# Nanobody mutations at the surface of a marine N-acetyltransferase domain

The target was an N-acetyltransferase domain-containing protein from a marine metagenome, and the sequence used may represent a single domain of it.

Target sequence: MNMELKPVTVDDAEFLFDLLKQREGTVNISHKSLPDWKEHIQYVKKHDYQSWDIIWVENTRIGNIYLTKNNEIGIFIDKKFQFHGYGSKALEEFMKKNGKKRYLANINPTNYKSIQFFGKHGFTHIQNTYHKKID

Starting nanobody (VHH): QVQLVESGGGLVQAGDSLRLSCAASGRTSSILLMGWFRQAPGKERERVASIWVASGRTDYADSVKGRFTISRDNAKRTLYLQMNTLKPEDTAVYYCAAVLRRSGYYWGQGTQVTVSS

Computed backbone of the complex, before any changes:
């Protein structure tokens, strides 16, 4: 498999926006909807991730993967490519590339696919996070 | 759009060979990636092999490497899966799939392959 992880640039903004649309359609837990285009562009330009890569296969954007300052990984594969094992390959290559001693993933407890995915790659549950909104 | 029709499945003995075909029709010029998937009873659907149409590059699941070969006949718009040295664990419904450049992901109806010992 000839996979490349390339740093995000503003040229990737439209692709990343399409991925956000796919996620919103499957998760309806937050009041936050899609950002408008201006907000999205600003976020792409001014993000504070340690690393944010587009996953490429055969000169085609497949998905994205990022690492926060706290070594937290997020990954999303375009739904039309999800059944091809690209997520697993990308995760392995991304962790190797970044060389951290430990990686975290923040997973919504109802996102059973993500729990299963990271568990398969050796991630173990370490804590629960609870929130309280103050009106 | 694109229609995919699989054929070539059947009942065979362990060690036999079988060749699956997938006829593609419709707007086939926009196909970017094709593949074979399989689903055994009680298991999740898994990728068996895939081929990028433009480059011809292939990828295989570890469980079938060296035994299965994916190929495509551009003139006939047909995807093939040559399955050699079949094992009982290869028993499954086999599906053809296509990813289009601009639109979604299409599946065939499936063809049953049963390998008895």
């Amino acid at each position: 498999m000839n996979m490349e992880l390339k740093p995000v640039t503003v040229d990737d903004a439209e692709f990343l926006f399409d991925l956000l649309k796919q996620r919103e359609g499957t998760v309806n837990i937050s009041h936050k909807s899609l950002p408008d285009w201006k907000e999205h562009i600003q976020y792409v330009k001014k993000h504070d991730y340690q690393s944010w890569d587009i996953i490429w296969v055969e000169n085609t954007r497949i998905g994205n993967i990022y690492l926060t300052k706290n070594n937290e990984i997020g990954i999303f594969i375009d739904k039309k490519f999800q059944f091809h094992g690209y997520g697993s390959k990308a995760l392995e290559e991304f962790m190797k590339k970044n060389g951290k001693k430990r990686y975290l993933a923040n997973i919504n407890p109802t996102n059973y696919k993500s729990i299963q995915f990271f568990g398969k790659h050796g991630f173990t549950h370490i804590q629960n996070t609870y929130h309280k909104k103050i009106d | 759009q694109v229609q995919l029709v699989e054929s070539g499945g059947g009942l065979v003995q362990a060690g036999d060979s079988l060749r699956l075909s997938c006829a593609a029709s419709g707007r086939t010029s926009s196909i970017l990636l094709m593949g074979w998937f399989r689903q055994a009873p009680g298991k999740e659907r898994e990728r068996v092999a895939s081929i990028w149409v433009a480059s011809g590059r292939t990828d295989y699941a570890d469980s079938v490497k060296g035994r299965f070969t994916i190929s495509r006949d551009n003139a006939k718009r047909t995807l093939y899966l040559q399955m050699n040295t079949l094992k009982p664990e290869d028993t499954a419904v086999y599906y053809c799939a296509a990813v289009l450049r601009r639109s979604g992901y299409y599946w065939g109806q499936g063809t049953q392959v049963t390998v008895s010992s």

In the starting model, the site had two main parts. A patch formed by the target's strand residues Val57 and Thr60 and loop residue Glu58 met the binder's CDR2. A target loop carrying Lys80, Phe81, Phe83 and His84 met CDR1, CDR3 and the framework. Numbering is sequential along each chain and follows no antibody scheme.

All structures and binding outcomes were computational predictions, and none was measured. Each variant was made from, and compared with, the working design, meaning the best one up to that point.

## The CDR2 and CDR3 contacts

The CDR2 double mutation p.Trp52Phe/p.Arg57Lys greatly reduced predicted binding. The binder's Trp52 had rested against target Val57, Glu58 and Thr60, while its Arg57 formed a salt bridge with Glu58. Although aromatic character and positive charge were both conserved, the variant could not be placed reliably on the target, and the loss could not be assigned to either mutation alone.

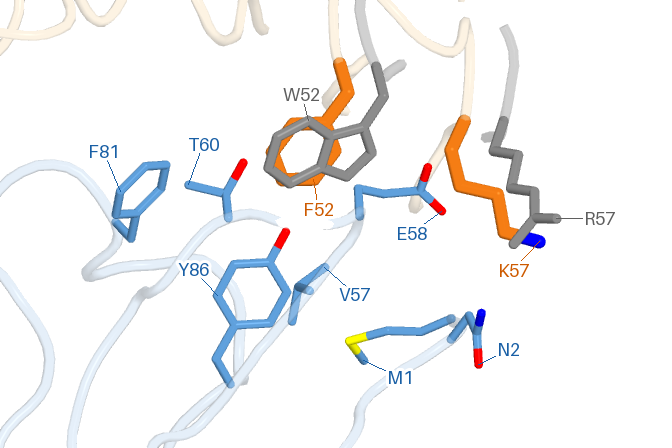
The p.Trp52Phe/p.Arg57Lys mutations, with old side chains in gray, new ones in orange and target residues, including Val57, Glu58 and Thr60, in blue. Here and below, any dashes link polar atoms that lie close in one sampled model; the text goes by what most predictions agree on, which may be fewer bonds.

With p.Tyr105Gln in CDR3, predicted affinity rose, and the variant became the working design. Like the tyrosine, the glutamine lay against target Lys80 and hydrogen-bonded to target His84, while a backbone hydrogen bond between binder Arg101 and Lys80 disappeared. A slimmer, flexible amide may have fitted this loop more easily, but the contacts alone did not explain the gain.

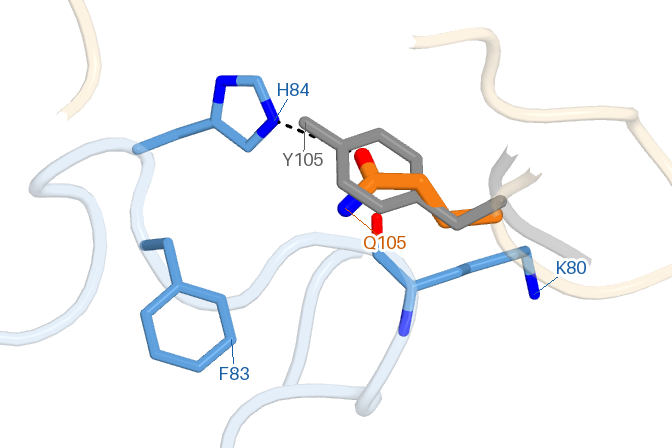
The p.Tyr105Gln mutation beside target Lys80, Phe83 and His84.

The CDR2 mutation p.Trp52His was predicted to impair binding severely. In the working design, the tryptophan spanned target Val57, Glu58, Thr60, Ile62 and Phe81 and hydrogen-bonded to Tyr86. Histidine gave no dependable binding arrangement. Its ring can form hydrogen bonds, but was probably too small and polar to cover this largely nonpolar surface.

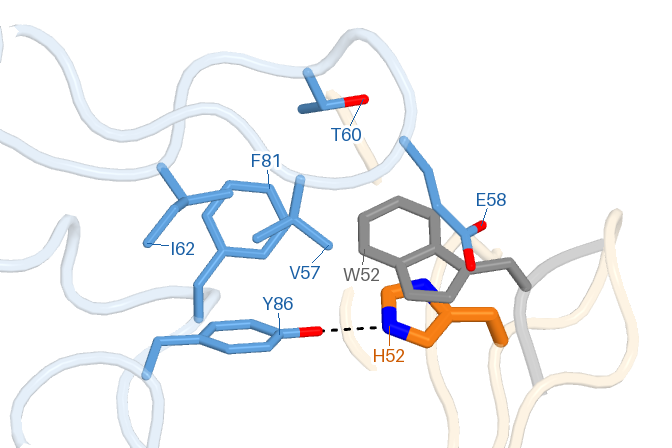
The p.Trp52His mutation among target Val57, Thr60, Ile62, Phe81 and Tyr86.

Predicted binding was essentially unchanged by p.Arg57Thr/p.Ser103Arg, in CDR2 and CDR3, and the pair was not kept. Binder Arg57 had contacted target Met1, Asn2 and Glu58, with a hydrogen bond to Asn2 and a salt bridge to Glu58. Threonine made only a hydrogen bond to Glu58, and binder position 103 grazed target Lys80 with either side chain. The salt bridge therefore seemed dispensable, although the mutations could have offset each other.

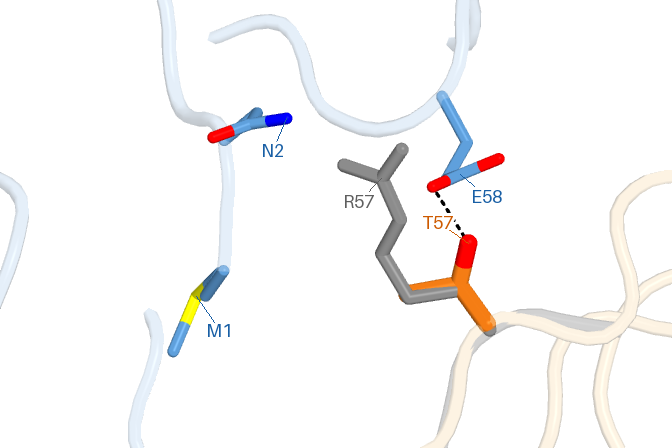
The p.Arg57Thr mutation beside target Met1, Asn2 and Glu58.

The modelled interaction became much weaker with p.Trp52Phe/p.Ser55Thr in CDR2. Binder Ser55 had hydrogen-bonded to target Glu58, alongside the broad contact made by Trp52, and no credible complex emerged once both were replaced. Phenylalanine lacks the indole's area and its NH donor, a plausible cause, but the extra methyl group at position 55 may also have contributed.

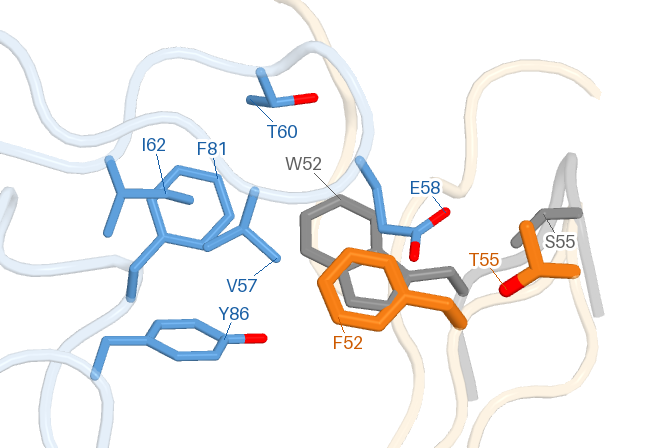
The p.Trp52Phe/p.Ser55Thr mutations with target Glu58, Thr60, Phe81 and Tyr86.

The CDR2 variant p.Ser50Ala/p.Arg57Asn was predicted to bind better, and both mutations were carried forward. Binder position 50 made only marginal contact with target His84 before and after. Asn57 replaced the arginine's salt bridge and wider contacts with a hydrogen bond to target Glu58, and the binder's framework Arg47 gained a hydrogen bond to His84. This variant alone did not show which mutation was responsible.

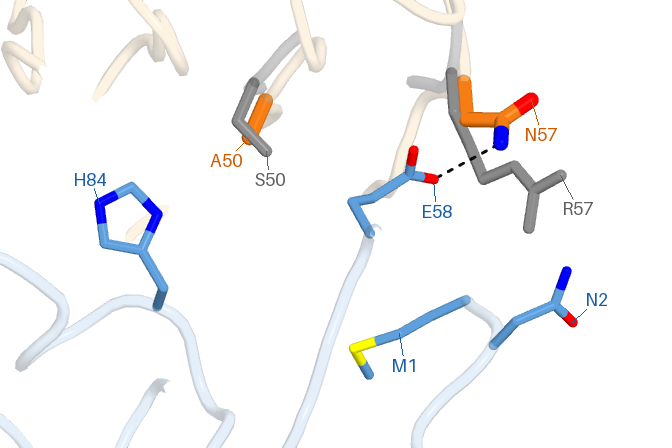
The p.Ser50Ala/p.Arg57Asn mutations with target Met1, Asn2, Glu58 and His84.

Predicted affinity fell with the reversion p.Asn57Arg, which left Ala50 in place. The restored arginine lay against target Met1 and Glu58, but neither kept the asparagine's hydrogen bond nor recovered the salt bridge. This isolated a preference for asparagine in this background, perhaps because a short amide can meet the carboxylate without the cost of ordering a long side chain.

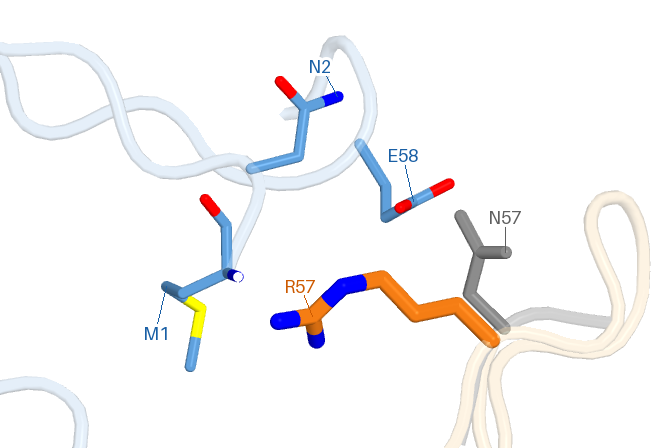
The p.Asn57Arg mutation near target Met1, Asn2 and Glu58.

## Side chains facing the target's loops

In CDR1, p.Leu33Ile weakened the modelled interaction. Leucine had packed against target Phe81 and His84, whereas isoleucine reached only Phe81. The neighboring binder Leu32 gained contact with Phe81, but binder Arg47 lost its hydrogen bond to His84. Branching closer to the backbone apparently suited the space between these rings less well, despite similar size and hydrophobicity.

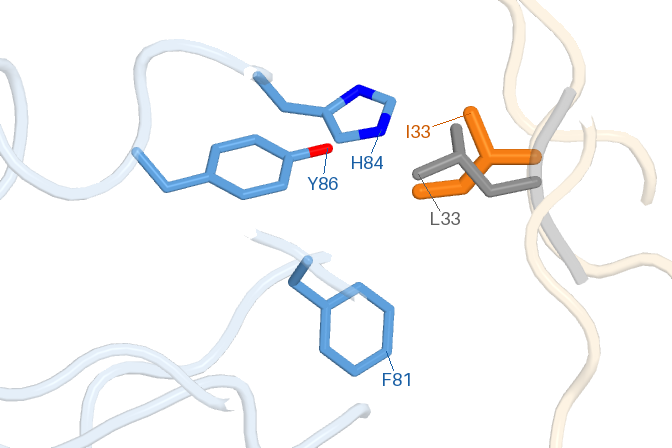
The p.Leu33Ile mutation beside target Phe81, His84 and Tyr86.

The CDR2 variant p.Ser55Asn was predicted to bind worse. Both serine and asparagine hydrogen-bonded to target Glu58, so no lost contact accounted for the result. The compact hydroxyl may simply have offered better geometry.

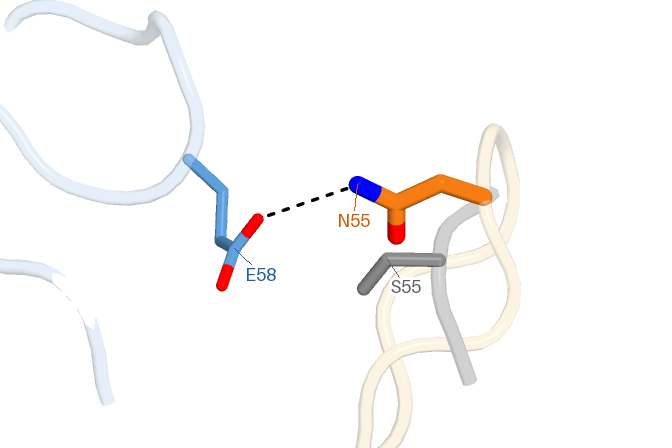
The p.Ser55Asn mutation next to target Glu58.

The CDR3 reversion p.Gln105Tyr reduced predicted binding. Tyrosine retained the packing against target Lys80 and the hydrogen bond to His84. Elsewhere, however, binder Leu33 lost contact with target Phe81, and binder Arg47 lost its hydrogen bonding to His84, including that to the backbone. The larger ring may have shifted how the nanobody sat on the loop, consistent with the earlier preference for glutamine.

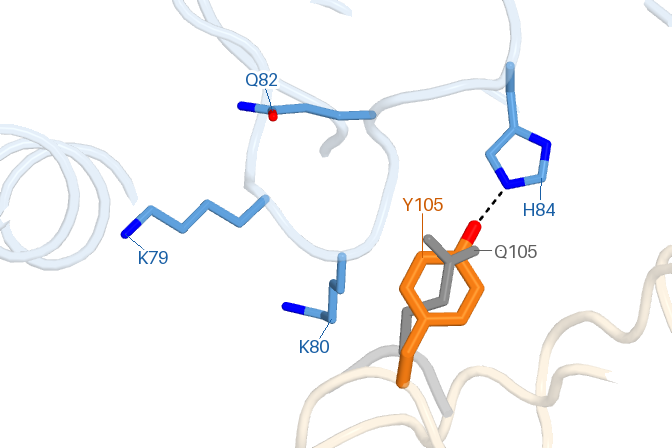
The p.Gln105Tyr mutation with target Lys79, Lys80, Gln82 and His84.

Predicted affinity dropped sharply with p.Gly104Trp, also in CDR3. The glycine had only brushed target Lys80, and the tryptophan found no consistent partner on the target. Its bulk may have disturbed the CDR3 conformation without adding useful packing.

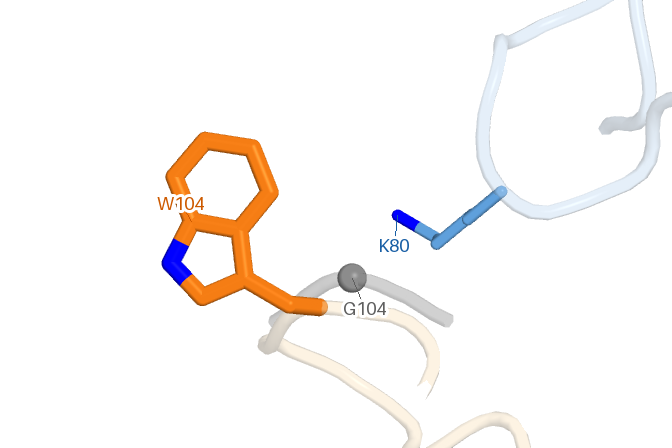
The p.Gly104Trp mutation near target Lys80.

At the same position, p.Gly104Gln left predicted binding about level and was not adopted. Glutamine, like glycine, remained at the fringe of target Lys80. Glycine was thus not essential, which suggested that tryptophan's size or rigidity had been the problem.

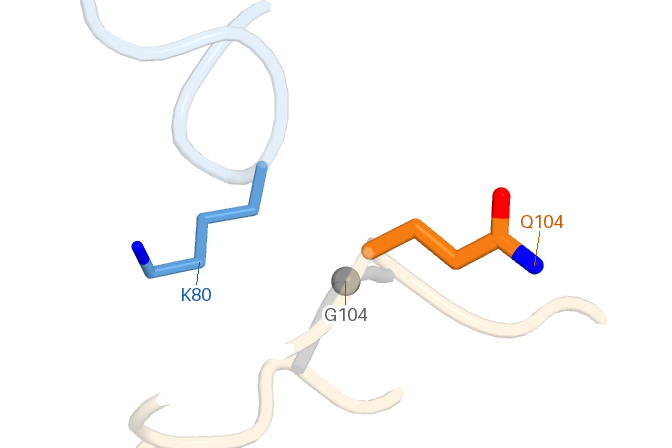
The p.Gly104Gln mutation near target Lys80.

## CDR1 and CDR2 around target Phe81

The CDR1 mutation p.Leu32Asn made the modelled interaction far weaker. Leucine had made only slight contact with target Phe81. Asparagine formed a new hydrogen bond to target Thr60, but binder Arg47 and Gln105 both lost hydrogen bonds to target His84. The polar replacement may have repositioned CDR1, gaining a local bond at the expense of the wider interface.

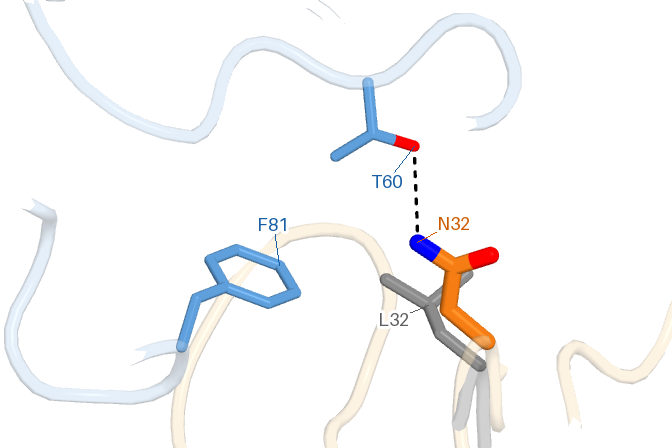
The p.Leu32Asn mutation with target Thr60 and Phe81.

A large fall in predicted affinity followed p.Leu33Trp in CDR1. Tryptophan kept the leucine's contact with target His84 but lost Phe81, and the hydrogen bond from binder Arg47 to His84 was also lost. Together with the isoleucine result, this suggested that the position needed a shape able to meet both rings, which extra hydrophobic area could not replace.

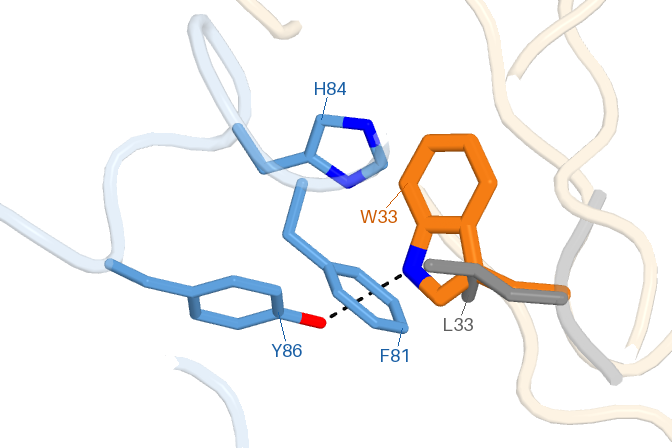
The p.Leu33Trp mutation beside target Phe81, His84 and Tyr86.

The CDR2 variant p.Trp52Lys was predicted to bind far worse. The indole had linked the target's strand patch to Phe81 and Tyr86, and with lysine the binder's placement became uncertain. A flexible, charged chain was presumably a poor substitute for a broad, flat ring.

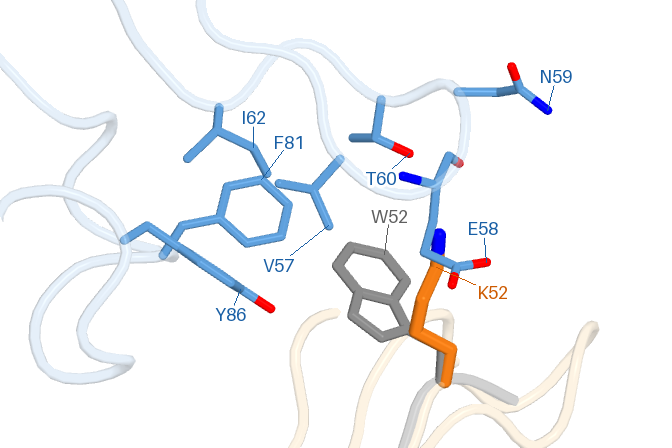
The p.Trp52Lys variant laid onto the working design's pose, with target Val57, Glu58, Thr60, Ile62, Phe81 and Tyr86.

## CDR3 along target Lys80

The CDR3 mutation p.Val99Thr was predicted to improve binding and entered the working design. Threonine preserved the valine's packing against target Lys80 and Phe81 and added a hydrogen bond to the Lys80 backbone. Binder Gln105 exchanged its hydrogen bond to target His84 for one to the backbone of target Gln82, and framework Glu44 gained one to target Gln116. Because threonine closely matches valine in shape, it probably satisfied a backbone polar group at little cost in fit.

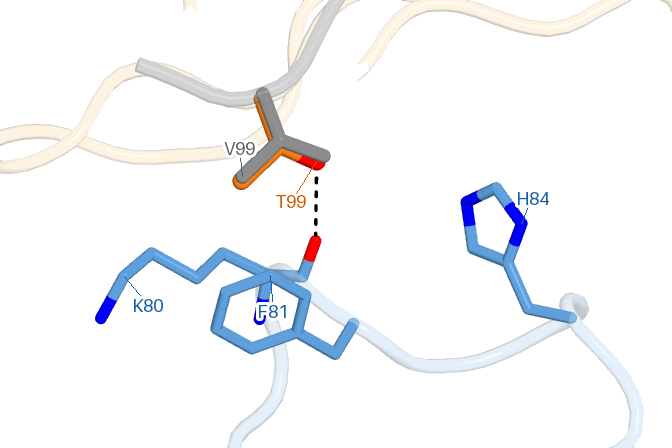
The p.Val99Thr mutation with target Lys80, Phe81 and His84.

With p.Ser103Tyr in CDR3, predicted affinity hardly moved, and serine was retained. Serine had lain just within reach of target Lys80, while tyrosine made no persistent contact with the target. The position probably faced mostly solvent, in keeping with its earlier apparent tolerance of arginine.

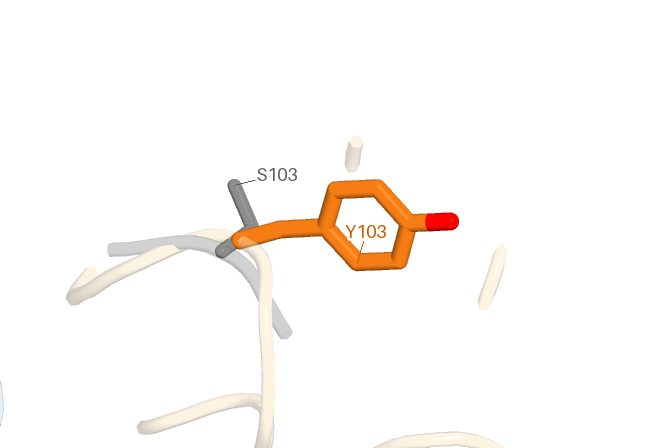
The p.Ser103Tyr mutation, with no target residue close enough to be drawn.

The CDR3 mutation p.Arg101Lys left the modelled interaction about as strong as before and was not carried forward. Both side chains were positively charged, and either residue only skimmed target Lys80, so the exchange altered little at the interface.

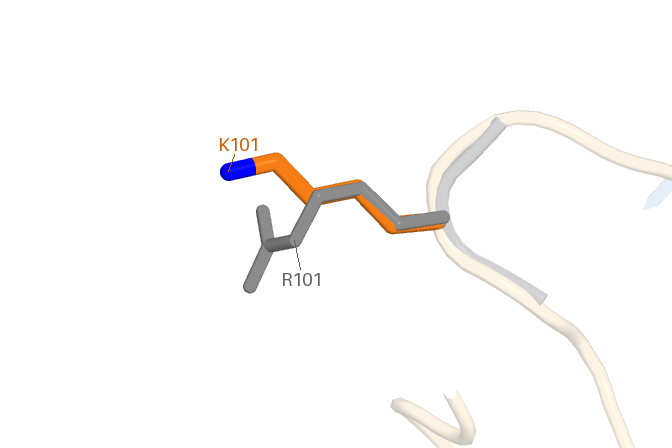
The p.Arg101Lys mutation, with no target residue near enough to show.

## The interface as a whole

The best design overall carried p.Ser50Ala/p.Arg57Asn/p.Val99Thr/p.Tyr105Gln. It was predicted to bind far better than the starting nanobody, and its interface was modelled with confidence.

Final nanobody: QVQLVESGGGLVQAGDSLRLSCAASGRTSSILLMGWFRQAPGKERERVAAIWVASGNTDYADSVKGRFTISRDNAKRTLYLQMNTLKPEDTAVYYCAATLRRSGQYWGQGTQVTVSS

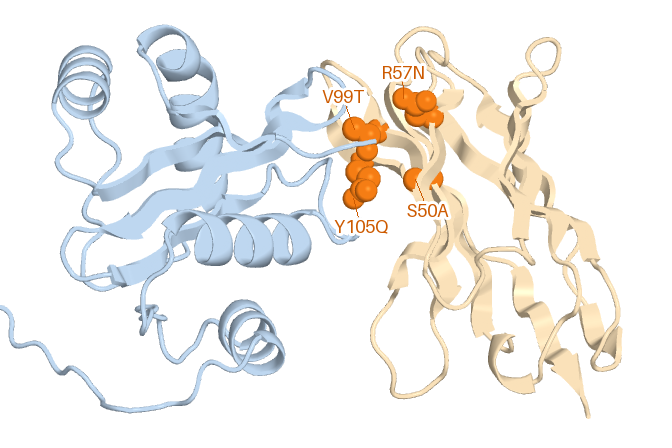
The final complex, with the target in pale blue, the binder in pale orange and side chains that differ from the start as orange spheres.

The predictions favored a binder built around closely fitted nonpolar contacts. Its Trp52 covered the target's strand patch and Phe81 and hydrogen-bonded to Tyr86, while its Leu33 met both Phe81 and His84. Framework residues, which were not varied, completed the surface: Phe37 and Trp107 against target Phe83, Phe37 and Arg47 at target His84, and Glu44 at target Gln116.

Around this core, the predictions favored neutral polar side chains on the binder: Ser55 and Asn57 for target Glu58, and Thr99 and Gln105 for the backbone of target Lys80 and Gln82. Binder Ala50 was never tested alone, and the changes tried at positions 101 and 103 offered no evident predicted gain.

The predictions argued against replacing the binder's Trp52, reshaping or enlarging Leu33, placing asparagine at 32 or 55, restoring Arg57 or Tyr105, and putting tryptophan at 104. A new hydrogen bond appeared most useful when the side chain supplying it also preserved the existing packing.